Replacements in a minibinder against a Cellulomonas Nudix hydrolase

The target is a Nudix hydrolase domain-containing protein from an unclassified Cellulomonas, possibly a single domain of it.

Target sequence: MKGTVEGRDRATRVAAYALCVDDGRVLLERWRSPNGPAWTLPGGALQFGEDPPTAVRREVLTRTSLVVEVRDVLGVDSWRASLVPSNRRSASTDTHAIRIVYAGRIVGGLLGDVDAAAERFGWVAVEALPHQLRAELVDSALAWAAVGALR

Starting binder sequence: DYDVEAALLLLMPIAMFMNINEPTLIAEATDTGYKATVEVENISDAKAELLLKSLLVQFEDFLEKGQSADLEVNYIEPDGTKGKKTGRVKVN

Here is the predicted structure of the unmutated complex.
């Protein structure tokens, strides 16, 4: 008879993103998709010991050579998944991702070897977004920004 | 074998992008690259197809020359119907 309940590994991970809007356009990361370009917010997972605004600055700078000024938090949500490595010696990990979205502003394009104009990023008109494939987080961020502007 | 974590870390942002509800993401090494599986409930056949195609596109960028990936989406539709989509990508 087995009477032992075995635990699963659990991990909380944090990712941080910026919503940068300039002259009615939002800076978005371009992903290849089967139906043309797909858009998401620039950002990514924090490295160990890294503050969330630093992660946003790092992700934007290294991929686009753009410098972002990170401002207020617009909102936070979460997402969950189970991650299962094949070797079965490692336990499955229940992953809980915390996603933080900041308001941001592009203030320069200084460092790095990547030409910002030939990048994985683009400026997309906010009014064009309903007709574009995009991550739901883009819509959440815009909604959060609209609420913040009422203050 | 240790590249399996990299493949799992690739699957996460794709599933997040598509707002896939609480998936199980499985990756393993093969002789020529990877096998990756997404198990998910409460999605439509059309969304499962889009998920598979998105995985293929992203794995094409992830793989090194000479590697391949076998991709699988096992799903249950909102009405309880089980479905499965498979695909393969190879970089030459």
């Amino acid at each position: 008879m087995k009477g032992t309940v075995e635990g699963r590994d659990r991990a909380t991970r944090v990712a941080a993103y910026a919503l940068c809007v300039d002259d009615g356009r939002v800076l978005l990361e371009r992903w290849r998709s089967p139906n043309g370009p797909a858009w998401t917010l620039p950002g990514g997972a924090l490295q160990f010991g890294e503050d969330p605004p630093t992660a946003v600055r790092r992700e934007v700078l290294t991929r686009t050579s753009l410098v972002v000024e990170v401002r207020d938090v617009l909102g936070v949500d979460s997402w969950r998944a189970s991650l299962v490595p094949s070797n079965r010696r490692s336990a499955s990990t229940d992953t809980h991702a915390i996603r933080i979205v900041y308001a941001g502003r592009i203030v320069g394009g200084l460092l790095g070897d990547v030409d910002a104009a030939a990048e994985r990023f683009g400026w997309v008109a906010v009014e064009a977004l309903p007709h574009q494939l995009r991550a739901e987080l883009v819509d959440s961020a815009l909604a959060w920004a609209a609420v913040g502007a009422l203050r | 074998d240790y590249d399996v974590e990299a493949a799992l870390l690739l699957l996460m942002p794709i599933a997040m992008f598509m707002n896939i509800n609480e998936p199980t993401l499985i990756a393993e090494a093969t002789d020529t690259g990877y096998k990756a599986t997404v198990e998910v409930e409460n999605i439509s056949d059309a969304k499962a197809e889009l998920l598979l195609k998105s995985l293929l596109v992203q794995f094409e960028d992830f793989l090194e020359k000479g590697q391949s990936a076998d991709l699988e989406v096992n799903y249950i539709e909102p009405d309880g119907t089980k479905g499965k989509k498979t695909g393969r990508v190879k970089v030459n």

All structures and binding effects here are computational predictions, and none was measured experimentally.

Q: Binder E28, on the first strand, rests against target S86. V57, on the second helix, lies against target R32, S33 and P34 and makes a backbone hydrogen bond to R32. Can I order E28H+V57D without worrying about losing binding?

A: No, binding is predicted to drop. H28 still touches target S86. D57 forms a salt bridge with target R32 and keeps P34 but leaves S33, while binder E60 and Q58 lose their bonds to R32. The new acid may merely displace an existing partner of the arginine, at the cost of nonpolar contact. The starting design remains the incumbent, the best so far.

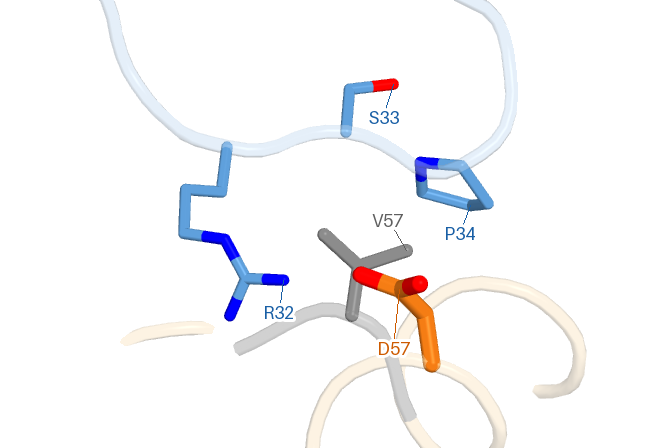
V57D beside target R32, S33 and P34, with the old side chain gray, the new one orange and target residues blue. These views use one predicted model apiece and draw its polar contacts as dashes; the text goes by what most predictions agree on, which may be fewer bonds.

Q: Binder D1 has no steady target contact. L25, on the first strand, touches target A81 and pairs its backbone with S82 and V84. Might D1T+L25M be expected to bind more poorly?

A: Yes, poorer binding is expected, so the incumbent stays. T1 is also out of contact. M25 keeps the backbone pairing but trades target A81 for L83, and binder Q58 and E60 lose their bonds to target R32. The longer, more flexible methionine may seat the strand differently.

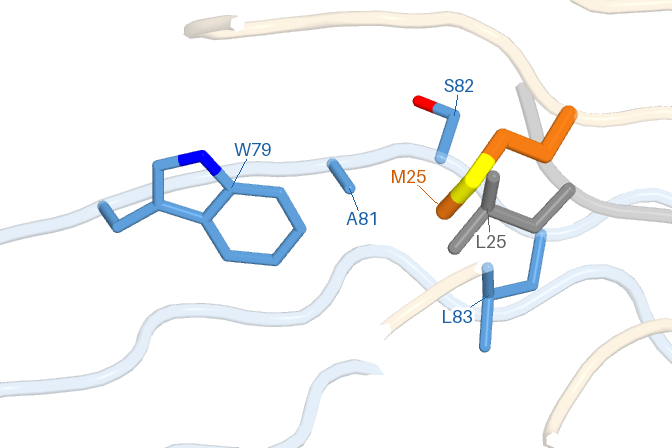
L25M with target W79, A81, S82 and L83.

Q: Binder I14, on the first helix, only grazes target W31, while L25 sits against target A81 in the strand pairing. After I14L+L25Q, is binding more or less avid?

A: Much less avid, by prediction, and the mutant is discarded. No reliable bound arrangement emerges, so there are no contacts to inspect. A polar amide may be unwelcome beside the target's nonpolar A81 and L83, though I14L could contribute.

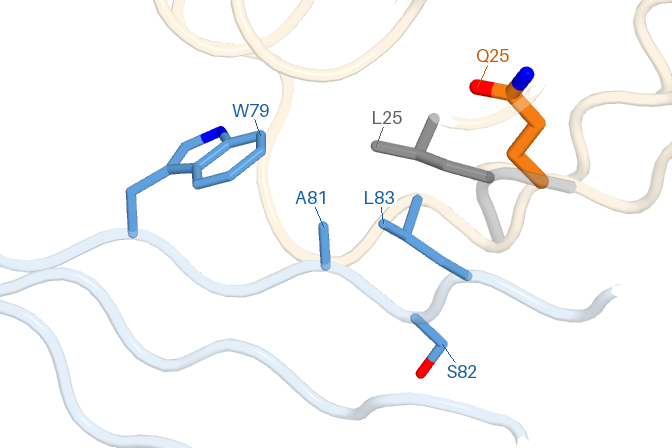
L25Q with target W79, A81, S82 and L83.

Q: Binder F17, on the first helix, nestles among target W31, A38, T40, L133, R134 and A135, and E28 touches target S86. Can I order F17Y+E28L without fear of losing binding?

A: Yes, predicted binding holds about steady, though the incumbent keeps its place. Y17 retains target W31, T40 and A135, gives up the others and adds a backbone hydrogen bond with E136. L28 still meets target S86. Tyrosine preserves a broad nonpolar face for the tryptophan, which may explain the tolerance.

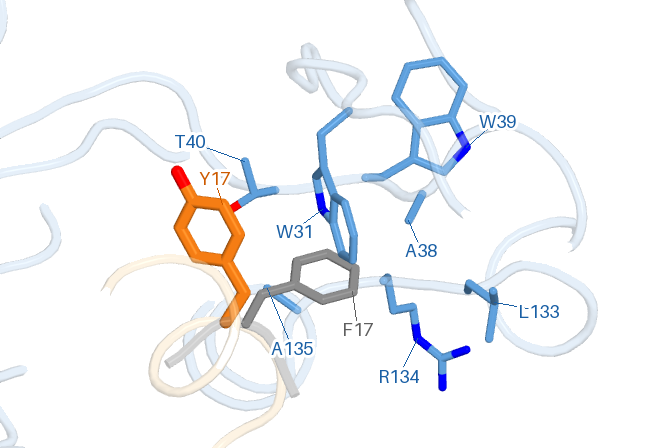
F17Y among target W31, A38, W39, T40 and L133 to A135.

Q: Binder L8, on the first helix, lies against target L83, V84 and P85, and F17 occupies the patch around target W31. Might L8W+F17E bind more poorly?

A: Yes, far poorer binding is expected, and no convincing complex is modelled. Glutamate would bring a charge into a largely nonpolar patch, and tryptophan may be too bulky at position 8. Either could be responsible, and neither is kept.

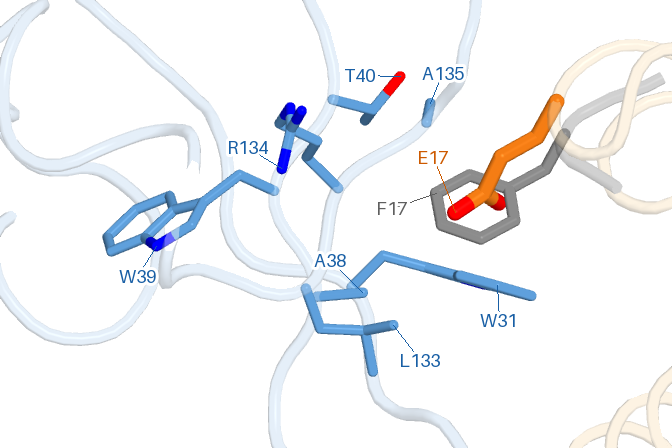
F17E among target W31, A38, W39, T40 and L133 to A135.

Q: Binder D1 is out of contact, and L50, on the second helix, brushes target P34 and N35. P23, in the loop before the first strand, touches target W79 and A81 and pairs its backbone with S82. After D1S+P23S+L50E, is binding more or less avid?

A: Apparently neither; predicted binding is about unchanged, and the incumbent stands. S1 and E50 make no steady contact. S23 keeps only the backbone bond, while binder N21 picks up target W79 and a hydrogen bond to the S78 backbone. These gains may offset the lost proline contacts.

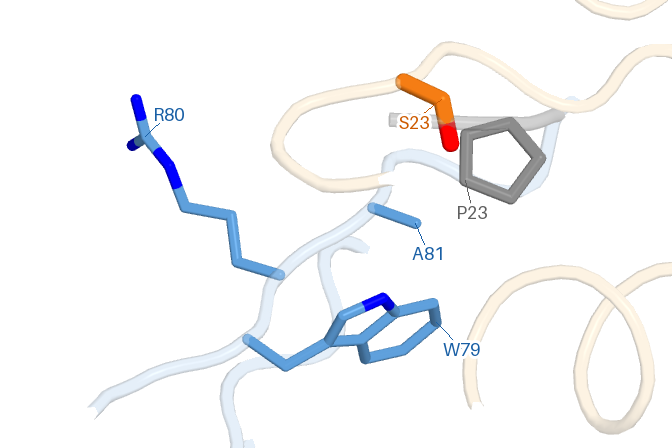
P23S near target W79, R80 and A81.

Q: Binder E28 touches target S86, and V57 lies along target R32, S33 and P34. Can I order E28D+V57I without worrying about losing binding?

A: Yes, binding is predicted to improve, and this mutant becomes the incumbent. D28 keeps target S86. I57 covers the same stretch as valine, though without the backbone hydrogen bond. Elsewhere, binder L25 gains target L83, I26 reaches target N87, and E39 forms a salt bridge with target R89. Isoleucine's extra carbon may fit the surface more snugly, but the two replacements share the credit.

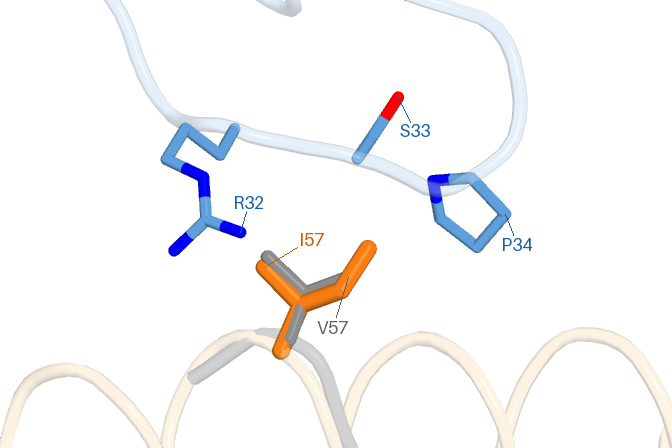
V57I beside target R32, S33 and P34.

Q: Binder M16, on the first helix, rests on target W79. L25 now touches target A81 and L83, and E60, on the second helix, forms a salt bridge with target R32. Might M16R+L25A+E60L bind more poorly?

A: Yes, much poorer binding is expected, with no dependable placement on the target. The mutant puts a charge on a nonpolar contact, shortens the strand's leucine and removes an acid facing an arginine. Their effects cannot be separated, and all are dropped.

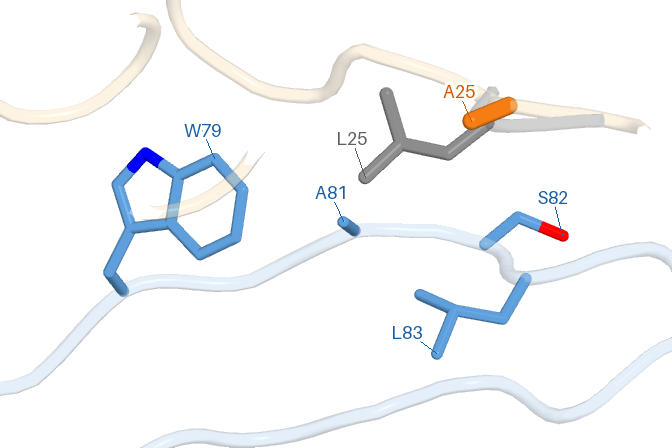
L25A, laid onto the earlier design's pose, with target W79, A81, S82 and L83.

Q: In the incumbent, binder F17 contacts target W31, A38, R134 and A135, and L50 sits on target P34. After F17Q+L50F, is binding more or less avid?

A: Less avid, the prediction suggests, so the incumbent stays. Q17 loses those contacts and makes only a backbone hydrogen bond with target E136. F50 leaves target P34 and just skims W31 and S33. New hydrogen bonds from binder M16 and N19 to target R99 apparently cannot repay the lost nonpolar contact.

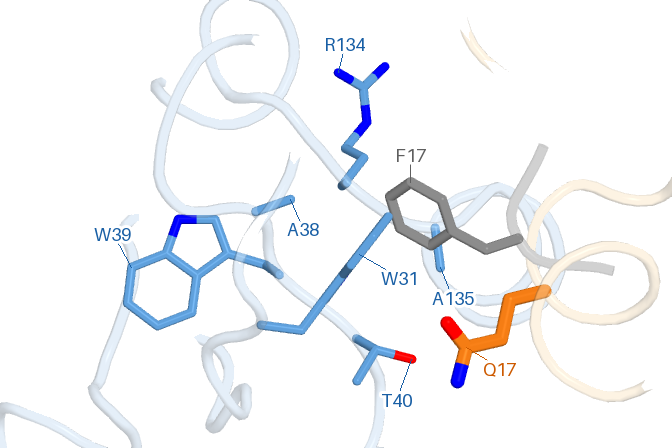
F17Q among target W31, A38, W39, T40, R134 and A135.

Q: Binder M16 touches target W79, L25 touches target A81 and L83, and D28 touches target S86. Can I order M16L+L25A+D28P without risking binding?

A: No, predicted binding falls sharply, no trustworthy complex emerges, and the mutant is rejected. L25A is again a suspect, since alanine fills much less space than leucine. However, proline lacks a backbone NH and could distort the strand, and M16L may also matter.

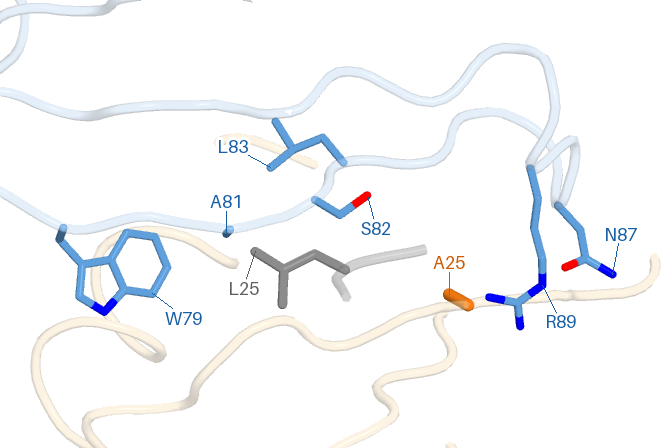
L25A, laid onto the earlier design's pose, with target W79, A81, S82, L83, N87 and R89.

Q: Binder I20, in the loop after the first helix, makes a backbone hydrogen bond to target W79. K53, on the second helix, lies against target P34. Might I20V+K53L bind more poorly?

A: Yes, far poorer binding is expected, and the incumbent is retained. Both new residues keep the old contacts. The losses lie elsewhere, as binder I26, E39 and Q58 let go of target N87, R89 and R32, respectively. The local contacts do not explain so large a drop.

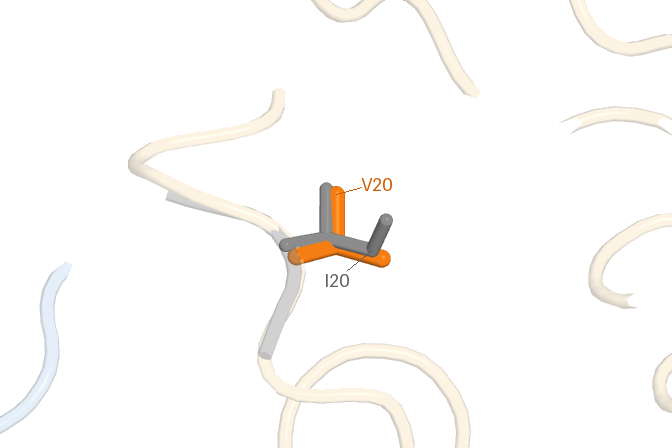
I20V, with no target residue close enough to be drawn.

Q: Binder P23 touches target W79 and A81, L25 touches target A81 and L83, and both pair with the target's backbone. After P23R+L25V, is binding more or less avid?

A: Much less avid, it is predicted, and the model finds no credible way to dock the mutant, which is set aside. Serine was tolerated at 23, so proline seems dispensable, but arginine adds bulk and positive charge near target R80. Valine may also be too short to stand in for L25.

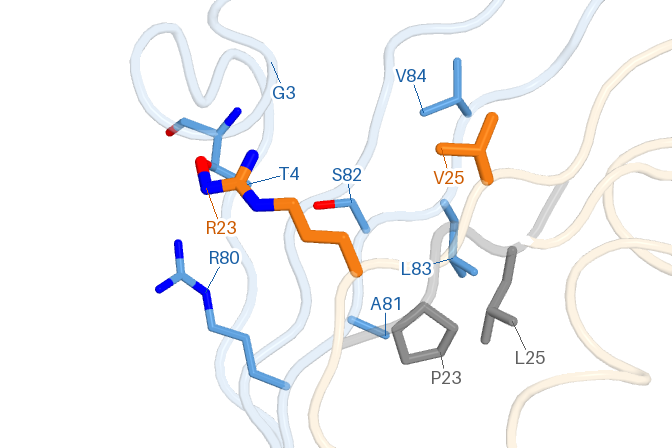
P23R and L25V near target G3, T4 and R80 to V84.

Q: Binder L9, on the first helix, hardly reaches target R13 and L83. F17 contacts target W31, A38, R134 and A135, and D28 touches target S86. Can I order L9F+F17L+D28E without worrying about losing binding?

A: Yes, binding is predicted to improve, and this mutant is the new incumbent. F9 now settles against target R13 and L83, L17 keeps W31 and A38, and the restored E28 still touches S86. Binder N19 exchanges its earlier hydrogen bond to target E136 for bonds to the backbone of R134 and E136. The ring at 9 plausibly fills a gap, while the smaller leucine may let N19 approach, though no replacement is tested alone.

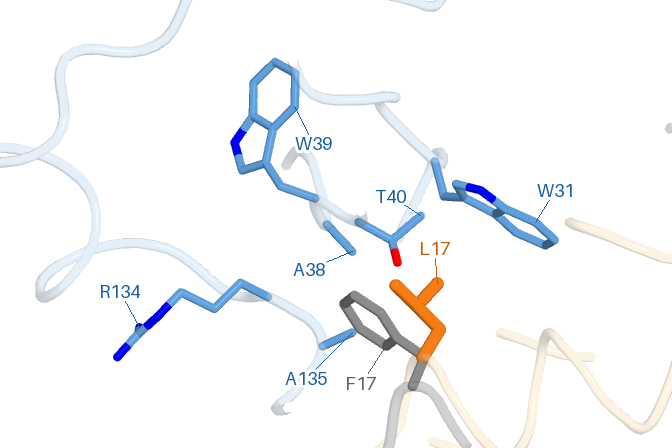
F17L among target W31, A38, W39, T40, R134 and A135.

Q: Binder M12, on the first helix, lies on target W79 and L83. L17 touches target W31 and A38, and I26, on the first strand, touches target V84 and N87. Might M12K+L17H+I26F bind more poorly?

A: Yes, far poorer binding is expected, so the incumbent holds. K12 keeps target W79 and hydrogen-bonds to T95, but loses L83 and brings its positive charge close to R13. H17 trades target A38 for T40, F26 loses N87, and binder N19 forfeits its bonds to the target backbone. Charge repulsion and a more polar helix face are likely contributors.

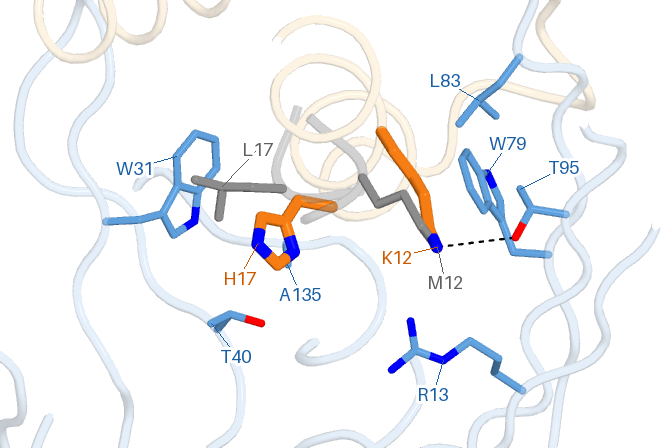
M12K and L17H with target R13, W31, T40, W79, L83, T95 and A135.

Q: Binder A27, on the first strand, pairs its backbone with target V84 and S86, and L50 rests on target P34. After A27V+L50G, is binding more or less avid?

A: Much less avid, by prediction, and the mutant is not kept. V27 preserves the pairing, and G50 scarcely meets target P34. Binder L25, I26 and E39 lose target A81, N87 and R89, respectively. Since L50E was tolerated without steady contact, losing P34 is probably not the whole cause. Glycine may loosen the helix, or valine may crowd the strand.

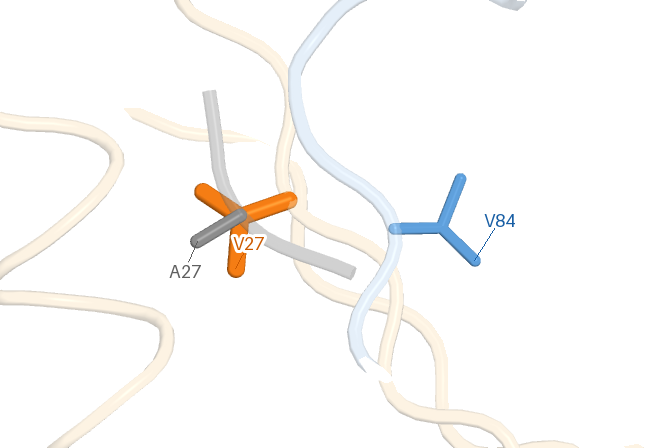
A27V beside target V84.

Q: Binder L8 lies against target L83, V84 and P85, and E22, in the loop before the first strand, just brushes target R80. Can I order L8H+E22K without fear of losing binding?

A: No, binding is predicted to drop steeply, and the incumbent stays. H8 hydrogen-bonds to the target V84 backbone but gives up leucine's nonpolar contacts, and K22 sets a positive charge beside target R80. Binder F9 loses target L83, and A27 loses its backbone bond with V84. Poorer fit and repulsion probably both contribute.

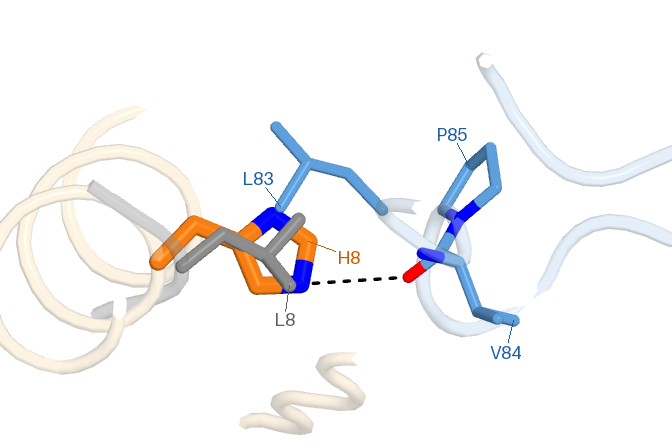
L8H with target L83, V84 and P85.

The best design overall is the L9F+F17L+D28E mutant, which differs from the start by L9F+F17L+V57I. It is predicted to bind far better than the starting design, with a confidently modelled interface.

Final binder sequence: DYDVEAALFLLMPIAMLMNINEPTLIAEATDTGYKATVEVENISDAKAELLLKSLLIQFEDFLEKGQSADLEVNYIEPDGTKGKKTGRVKVN

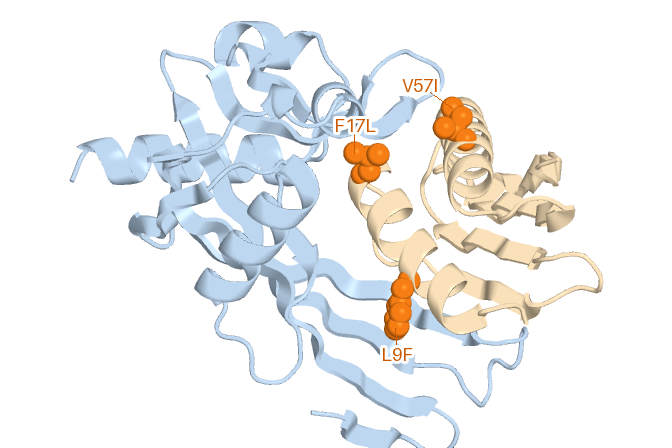
The whole final complex, with the target pale blue, the binder pale orange and side chains that differ from the start as orange spheres.

The predictions favor a binder that pairs its backbone at positions 23, 25 and 27 with target S82, V84 and S86. They favor leucine at 25, since every mutant that changes it fares worse, albeit always alongside other replacements. Position 28 accepts several side chains.

On the first helix, they favor a nonpolar face: L8, F9, M12 and M16 over target W79 and L83 to P85, and leucine, phenylalanine or tyrosine at 17 against target W31. Just beyond it, N19 supplies hydrogen bonds to the target backbone at R134 and E136. Along target R32 to P34, they favor a branched nonpolar residue such as isoleucine at 57, with binder acids E60 and D61 facing target R32 and, elsewhere, E39 facing target R89.

They disfavor charged or strongly polar replacements in the first helix's nonpolar face, and positive charges near target R13 or R80. Proline in the pairing strand, glycine in the second helix and the mild-looking I20V+K53L also call for caution. Because replacements come in groups, each of these preferences is an inference.